# Substitutions in a minibinder against a Bacteroidota Tyr recombinase domain-containing protein

The starting design was a helical minibinder of 73 residues, with its second and third helices and the loop between them set against a Tyr recombinase domain-containing protein from Bacteroidota. All structures here were predicted, and every binding outcome was inferred from them rather than measured.

Target sequence: MNNATSSKMLSKEQVKKIFEATNNLKHLVALKLCYGAGLRVSEVVNIKINDIDSSRMVIHVVGAKGKKDRYVPLPEKLLPQLRDYFVKYRPKEYLFEGKYGGAYSKSSVQQVFKRAMKNAGVRKKIGIHGLRHSYATHLLESGADMRFIQELLGHNSIKTTQIYTKVTPQSLSNIKSPLDSF

Starting binder: MRADFEEFFERIGEKYAGAPDARDNAEEMLIMLRSGVFDDPSGIQFLASELAPYLTDPADRAELQRRLARALR

On binder helix 2, Glu28, Ile31 and Met32 gathered around target Met9. Binder Val37, Phe38 and Phe46 covered a largely nonpolar patch including target Leu140, Met146 and Leu153, while binder Glu50 paired with target Arg132. Each design below was compared with its parent sequence, the best found up to that point.

## Asn25Ser+Glu28Asp+Glu50Gln

Binder Asn25 grazed target His129 and His133, Glu28 hydrogen-bonded to target His133 and the Gly127 backbone, and Glu50 formed a salt bridge with target Arg132. With these substitutions included, the binder was predicted to fall far short of the parent sequence. No reliable pose emerged. Shortening one acid and neutralizing the other may have disrupted both polar anchors.

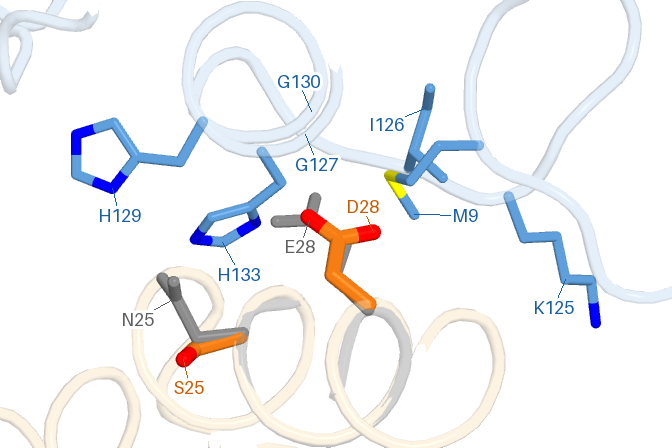
Glu28Asp and Asn25Ser overlaid on the parent pose near target Gly127 and His133, with old side chains gray, new ones orange and target residues blue. Only one of the repeated predictions is pictured each time, with dashes for its possible hydrogen bonds; the discussion ignores those that don't recur across predictions.

## Phe46Tyr+Glu50Asp

Binder Phe46 sat among target Ala136, Met146, Gln150, Leu153 and His155, and Glu50 supplemented its salt bridge with hydrogen bonds to target His133 and His155. The binder with this pair underperformed the parent sequence in prediction.

Tyr46 kept the same neighbors and added target Ile149. Asp50 paired with target Arg40 and Arg132 but no longer reached His133, and binder Asp24, Met29 and Tyr54 lost contacts while Asn25 and Pro53 gained them. The shorter acid may have shifted the binder, so an extra salt bridge need not mean a better fit.

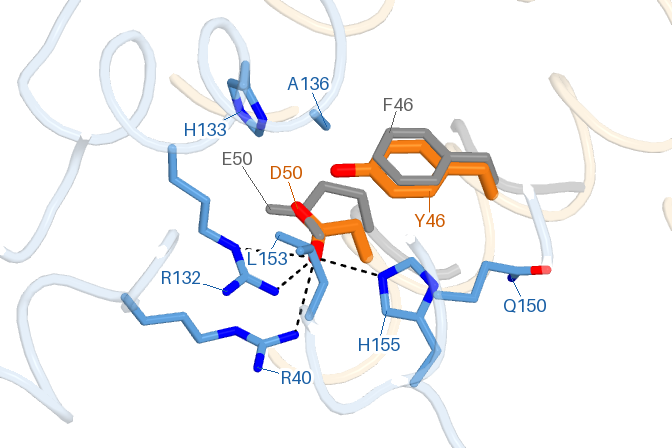
Phe46Tyr and Glu50Asp with target Arg40, Arg132, Leu153 and His155.

## Met29Phe+Glu50His+Tyr54Phe

Consider these substitutions at Met29 and Glu50, which rested against target His133, and Tyr54, which hydrogen-bonded to target His129. Predicted affinity fell far below that of the parent sequence. The binder moved to another surface, with His50 against target Val87 and Phe29 brushing target Arg90. Losing the acid while adding bulk probably spoiled the original fit.

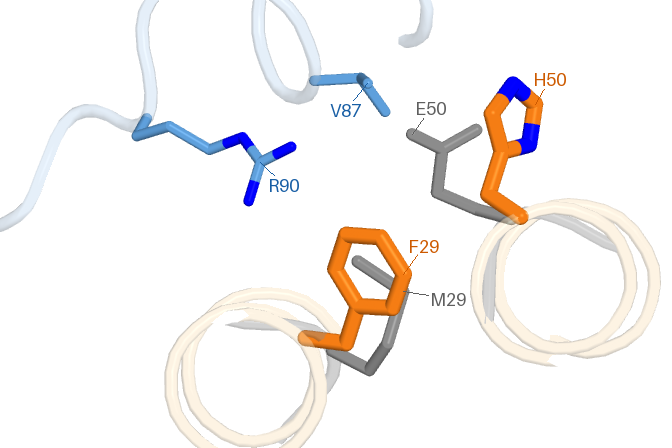
Glu50His and Met29Phe near target Val87 and Arg90, with the parent overlaid on the variant.

## Phe38Pro+Phe46Tyr+Glu50Arg

Binder Phe38 lay on target Thr137, Leu140 and Met146, sharing the last with Phe46, and Glu50 faced target Arg132. For this variant, computed affinity decreased sharply relative to the parent sequence. Its placement was uncertain. Proline offers less nonpolar surface than phenylalanine, and Arg50 would likely repel target Arg132.

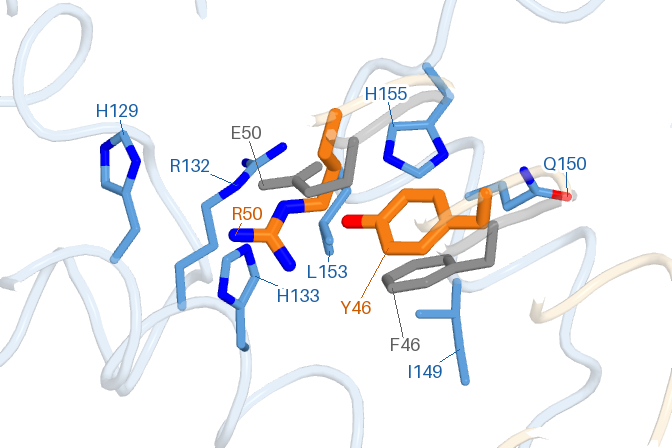
Phe46Tyr and Glu50Arg overlaid on the parent pose near target Arg132 and His155.

## Met32Phe+Phe38Trp+Glu50His

Binder Met32 touched target Met9 and His133, Phe38 covered target Leu140, and Glu50 held the salt bridge. With all three replaced, the binder was expected to trail the parent sequence by a wide margin. It found no dependable pose, perhaps because larger rings crowded the interface just as the charge pair disappeared.

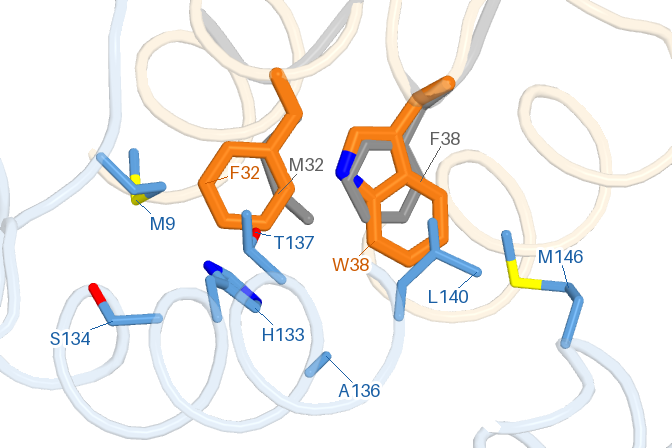
Phe38Trp and Met32Phe overlaid on the parent pose near target Met9, His133 and Leu140.

## Asn25Glu+Ile31His+Phe46Gly

Binder Asn25 lay near target His129, Ile31 leaned on target Lys8 and Met9, and Phe46 filled the space beside target Leu153. The binder with these substitutions was predicted to bind far more weakly than the parent sequence. No clear arrangement emerged. Glycine removed the whole aromatic side chain, a plausible cause, though the other changes may have contributed.

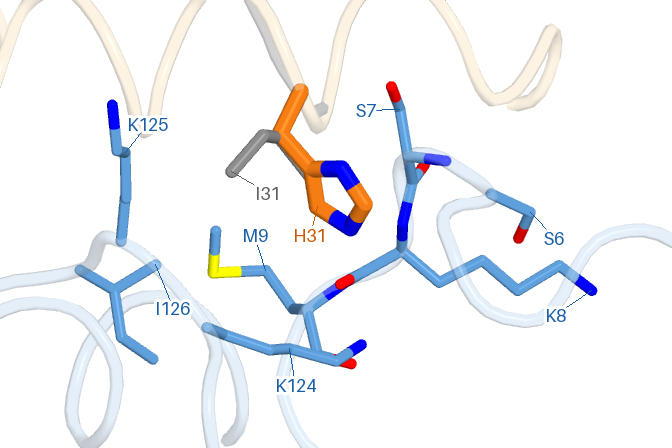
Ile31His overlaid on the parent pose near target Lys8 and Met9.

## Asn25Ala+Arg34Lys

Here binder Asn25 only skimmed target His129 and His133, and Arg34 had no consistent partner. Relative to the parent sequence, modelled affinity was greatly lowered. The binder could not be placed reliably, and the sparse original contacts did not explain why.

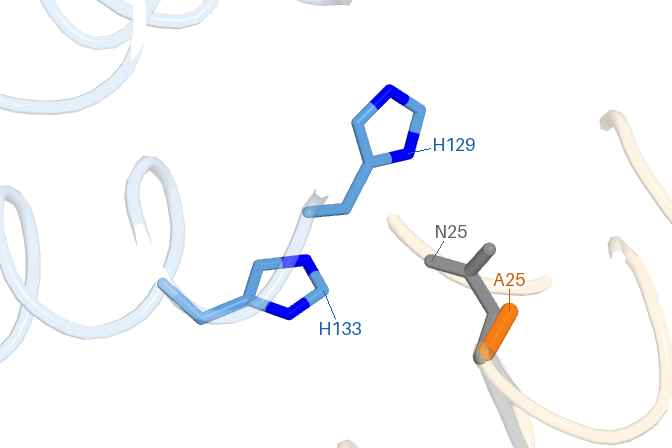
Asn25Ala overlaid on the parent pose near target His129 and His133.

## Glu28Asp+Ile31Glu+Met32Tyr

Binder Glu28, Ile31 and Met32 all touched target Met9. This variant's predicted affinity dropped steeply from that of the parent sequence, and its pose was unresolved. A shorter acid, a new charge and a bulky phenol probably made a poor surrounding for the target's nonpolar methionine.

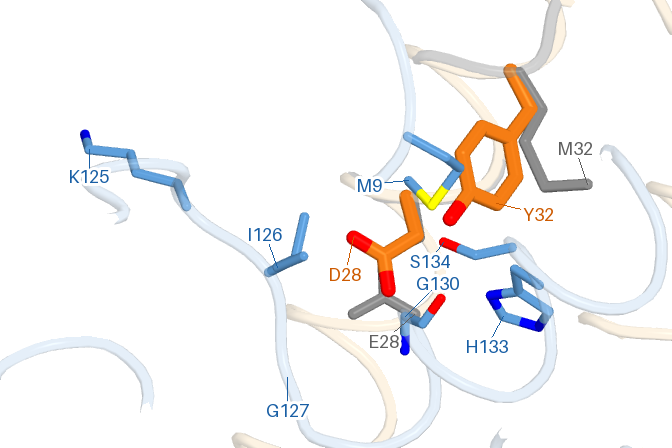
Glu28Asp and Met32Tyr overlaid on the parent pose near target Met9, Gly127 and His133.

## Asp24Glu+Ala69Glu

Binder Asp24 rested on target Gly127, while Ala69, on helix 4, made no lasting contact. With this pair included, the binder was predicted to outbind the parent sequence. Glu24 only grazed target Gly127 and Glu69 found no regular partner, so the contacts left the gain unexplained. Both substitutions were carried forward into the new parent sequence.

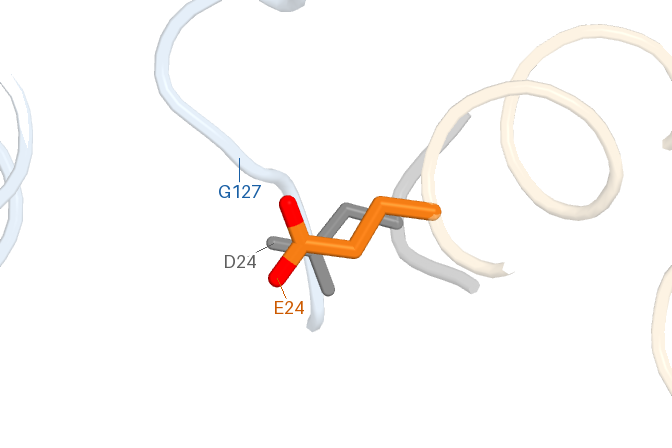
Asp24Glu beside target Gly127.

## Asp21Glu+Met32Gln+Leu68Lys

In this parent, binder Asp21 brushed target Gln110, Met32 lay against target Met9 and His133, and Leu68 touched target Ile158. The binder with these substitutions greatly underperformed the parent sequence in prediction.

Glu21 gained a salt bridge to target Lys106, and Gln32 hydrogen-bonded to target Thr137 and the His133 backbone, but Lys68 lost contact. Polar groups must shed water to enter an interface, and the new bonds may not have repaid that cost or the lost nonpolar packing.

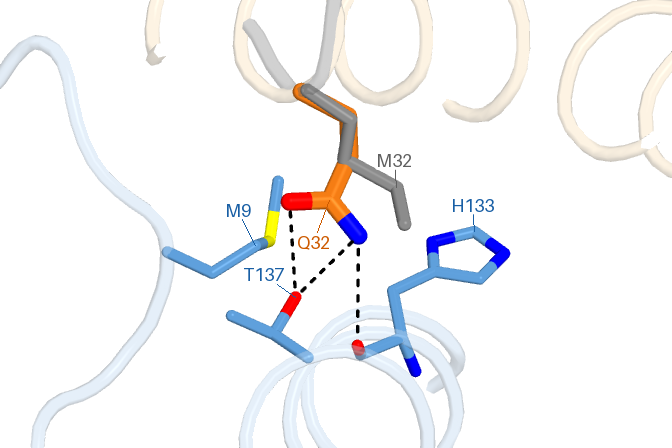
Met32Gln with target Met9, His133 and Thr137.

## Glu28His+Ser35Gln+Gln45Ile

Consider these substitutions at Glu28, which linked target Gly127 and His133, Ser35, which skimmed target Ser7 and Lys8, and Gln45, which grazed target Gln150 and Ile158. Predicted affinity was raised relative to the parent sequence.

His28 kept both hydrogen bonds and extended its packing to target Gly127 and His129. Gln35 lay along target Lys8 and bonded to the Met9 backbone, while Ile45 made only light contact. Binder Glu24 and Asn25 gained hydrogen bonds to the target's His129 backbone and His133, respectively, though binder Tyr54 lost its bond to His129.

A compact polar ring and a longer amide may have seated helix 2 more snugly, but no substitution was tested alone. All three were carried forward.

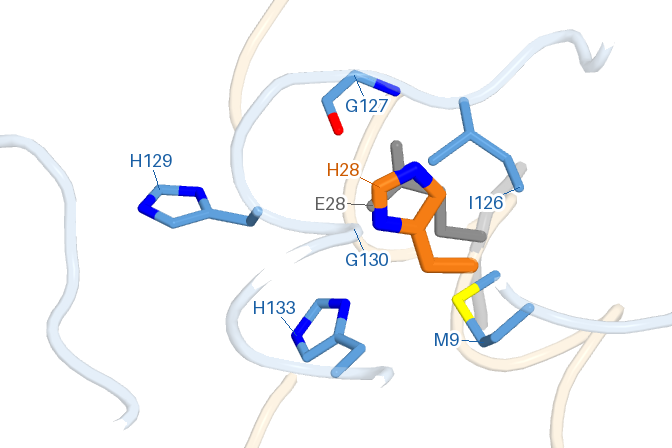
Glu28His with target Met9, Gly127, His129 and His133.

## Val37Met+Phe38Leu+Ile45Leu

Binder loop residues Val37 and Phe38 shared target Leu140, and Ile45 brushed target Gln150, Ile163 and Tyr164. For this variant, computed affinity decreased greatly from the parent sequence, with no trustworthy pose. All three positions stayed nonpolar, which suggested that shape mattered as well as hydrophobicity.

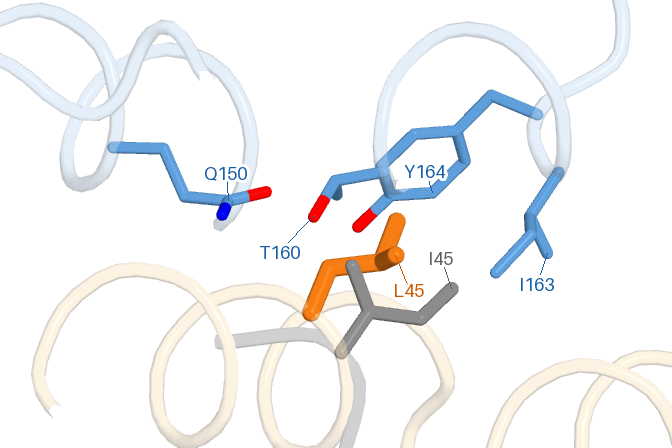
Ile45Leu overlaid on the parent pose near target Gln150, Ile163 and Tyr164.

## His28Tyr+Ile45Leu

Binder His28 bridged target Gly127 and His133, while Ile45 lightly touched target Ile163. With both replaced, the binder was expected to be far weaker than the parent sequence. Its position was uncertain. Tyrosine may have been too long to make the bonds that glutamate and histidine both managed, although Ile45Leu could also have been responsible.

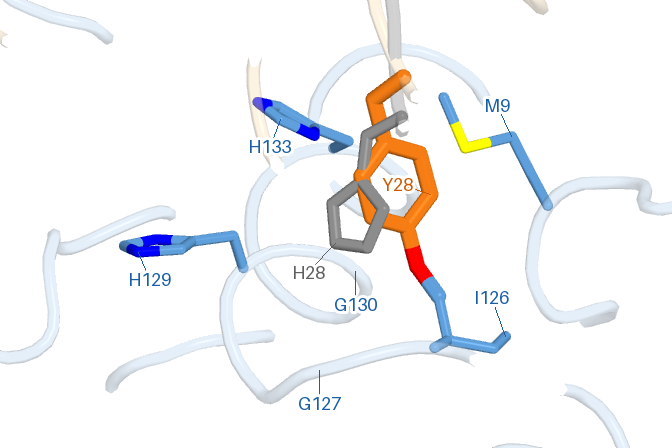
His28Tyr with target Met9, Gly127 and His133.

## Gln35Arg+Glu50Leu

Binder Gln35 bonded to the target's Met9 backbone, and Glu50 engaged target Arg132, His133 and His155. The binder with this pair fell far behind the parent sequence in predicted affinity and lacked a convincing pose. Leucine's side chain can form neither salt bridges nor hydrogen bonds, a likely contributor.

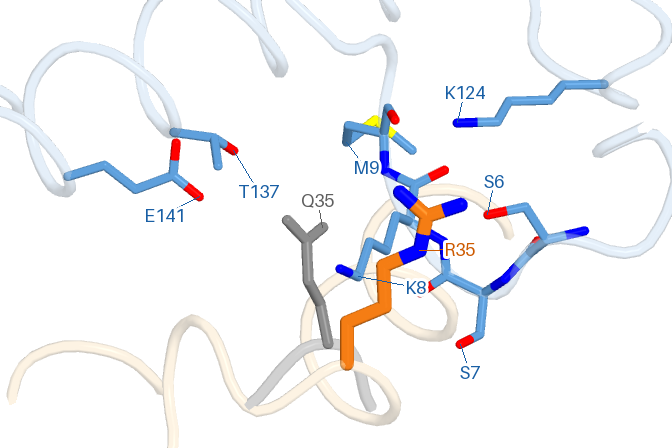
Gln35Arg overlaid on the parent pose near target Lys8 and Met9.

## Gln35Gly+Phe38Leu+Phe46Tyr

Binder Gln35 lay along target Lys8, while Phe38 and Phe46 both touched target Met146. Relative to the parent sequence, modelled affinity was much lower, and no reliable pose was found. Glycine can destabilize a helix, and altering both phenylalanines may have loosened the nonpolar packing.

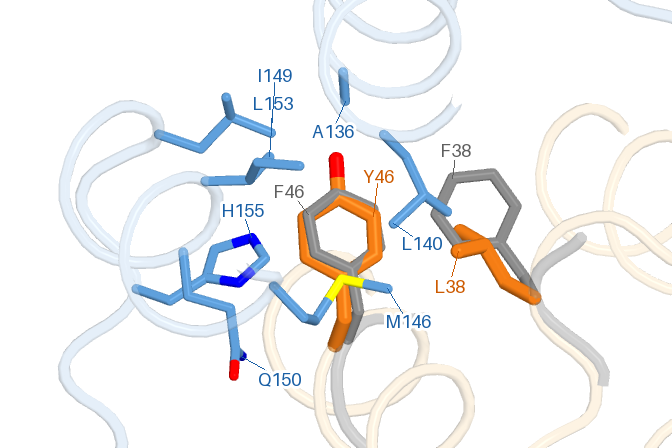
Phe46Tyr and Phe38Leu overlaid on the parent pose near target Leu140, Met146 and Leu153.

## Gln35Arg+Ile45Glu+Gln65Arg

Binder Gln35 held the target's Met9 backbone, Ile45 grazed target Ile163, and Gln65 rested on target Lys159. This variant's predicted affinity decreased sharply from the parent sequence.

Arg35 hydrogen-bonded to target Ser7 instead, Glu45 and Arg65 made only glancing contacts, and binder Ser42 left target Met146. Losing the backbone bond and placing arginines near target lysines may both have hurt.

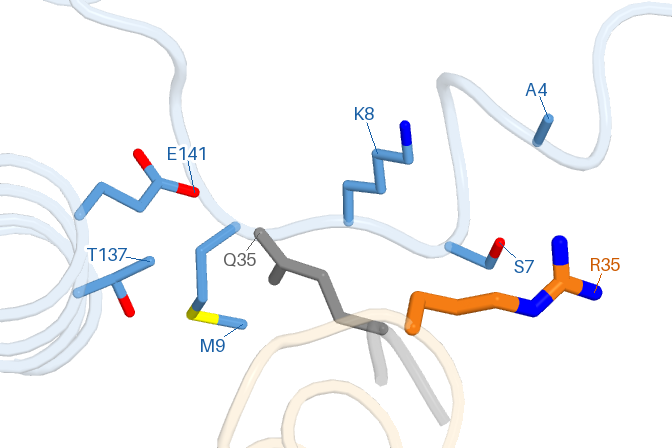
Gln35Arg with target Ser7, Lys8 and Met9.

## Asp24Glu+Glu28His+Ser35Gln+Gln45Ile+Ala69Glu

The best design overall carried these five substitutions. It was predicted to bind far better than the start, with a confidently modelled interface.

Final binder: MRADFEEFFERIGEKYAGAPDARENAEHMLIMLRQGVFDDPSGIIFLASELAPYLTDPADRAELQRRLERALR

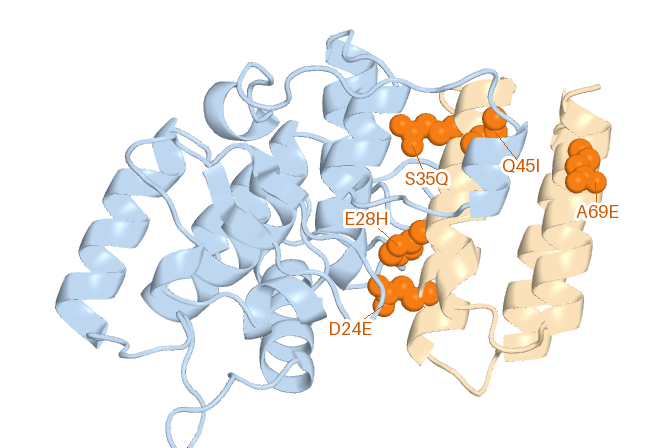
The whole final complex, with the target pale blue, the binder pale orange and the substituted side chains as orange spheres.

## What this target wants from a binder

Because substitutions always came in groups, preferences at single positions remain inferences. At the polar center, the predictions favored binder Glu50, with the charge and reach to engage target Arg132, His133 and His155. Every design replacing it fared worse, even with aspartate.

On helix 2, they favored His28 bonding to target Gly127 and His133, supported by Glu24 and Asn25. Around target Met9, they favored nonpolar Ile31 and Met32, with Gln35 reaching the backbone.

Over the patch containing target Leu140, Met146 and Leu153, they favored keeping binder Val37, Phe38 and Phe46. Binder Leu68 and Leu72 added nonpolar contact with target Ile163.

The predictions disfavored designs that altered either phenylalanine, put aromatic rings at position 32, made positions 31 or 32 polar, or replaced Asn25. They also disfavored designs that gained polar bonds at the expense of existing packing.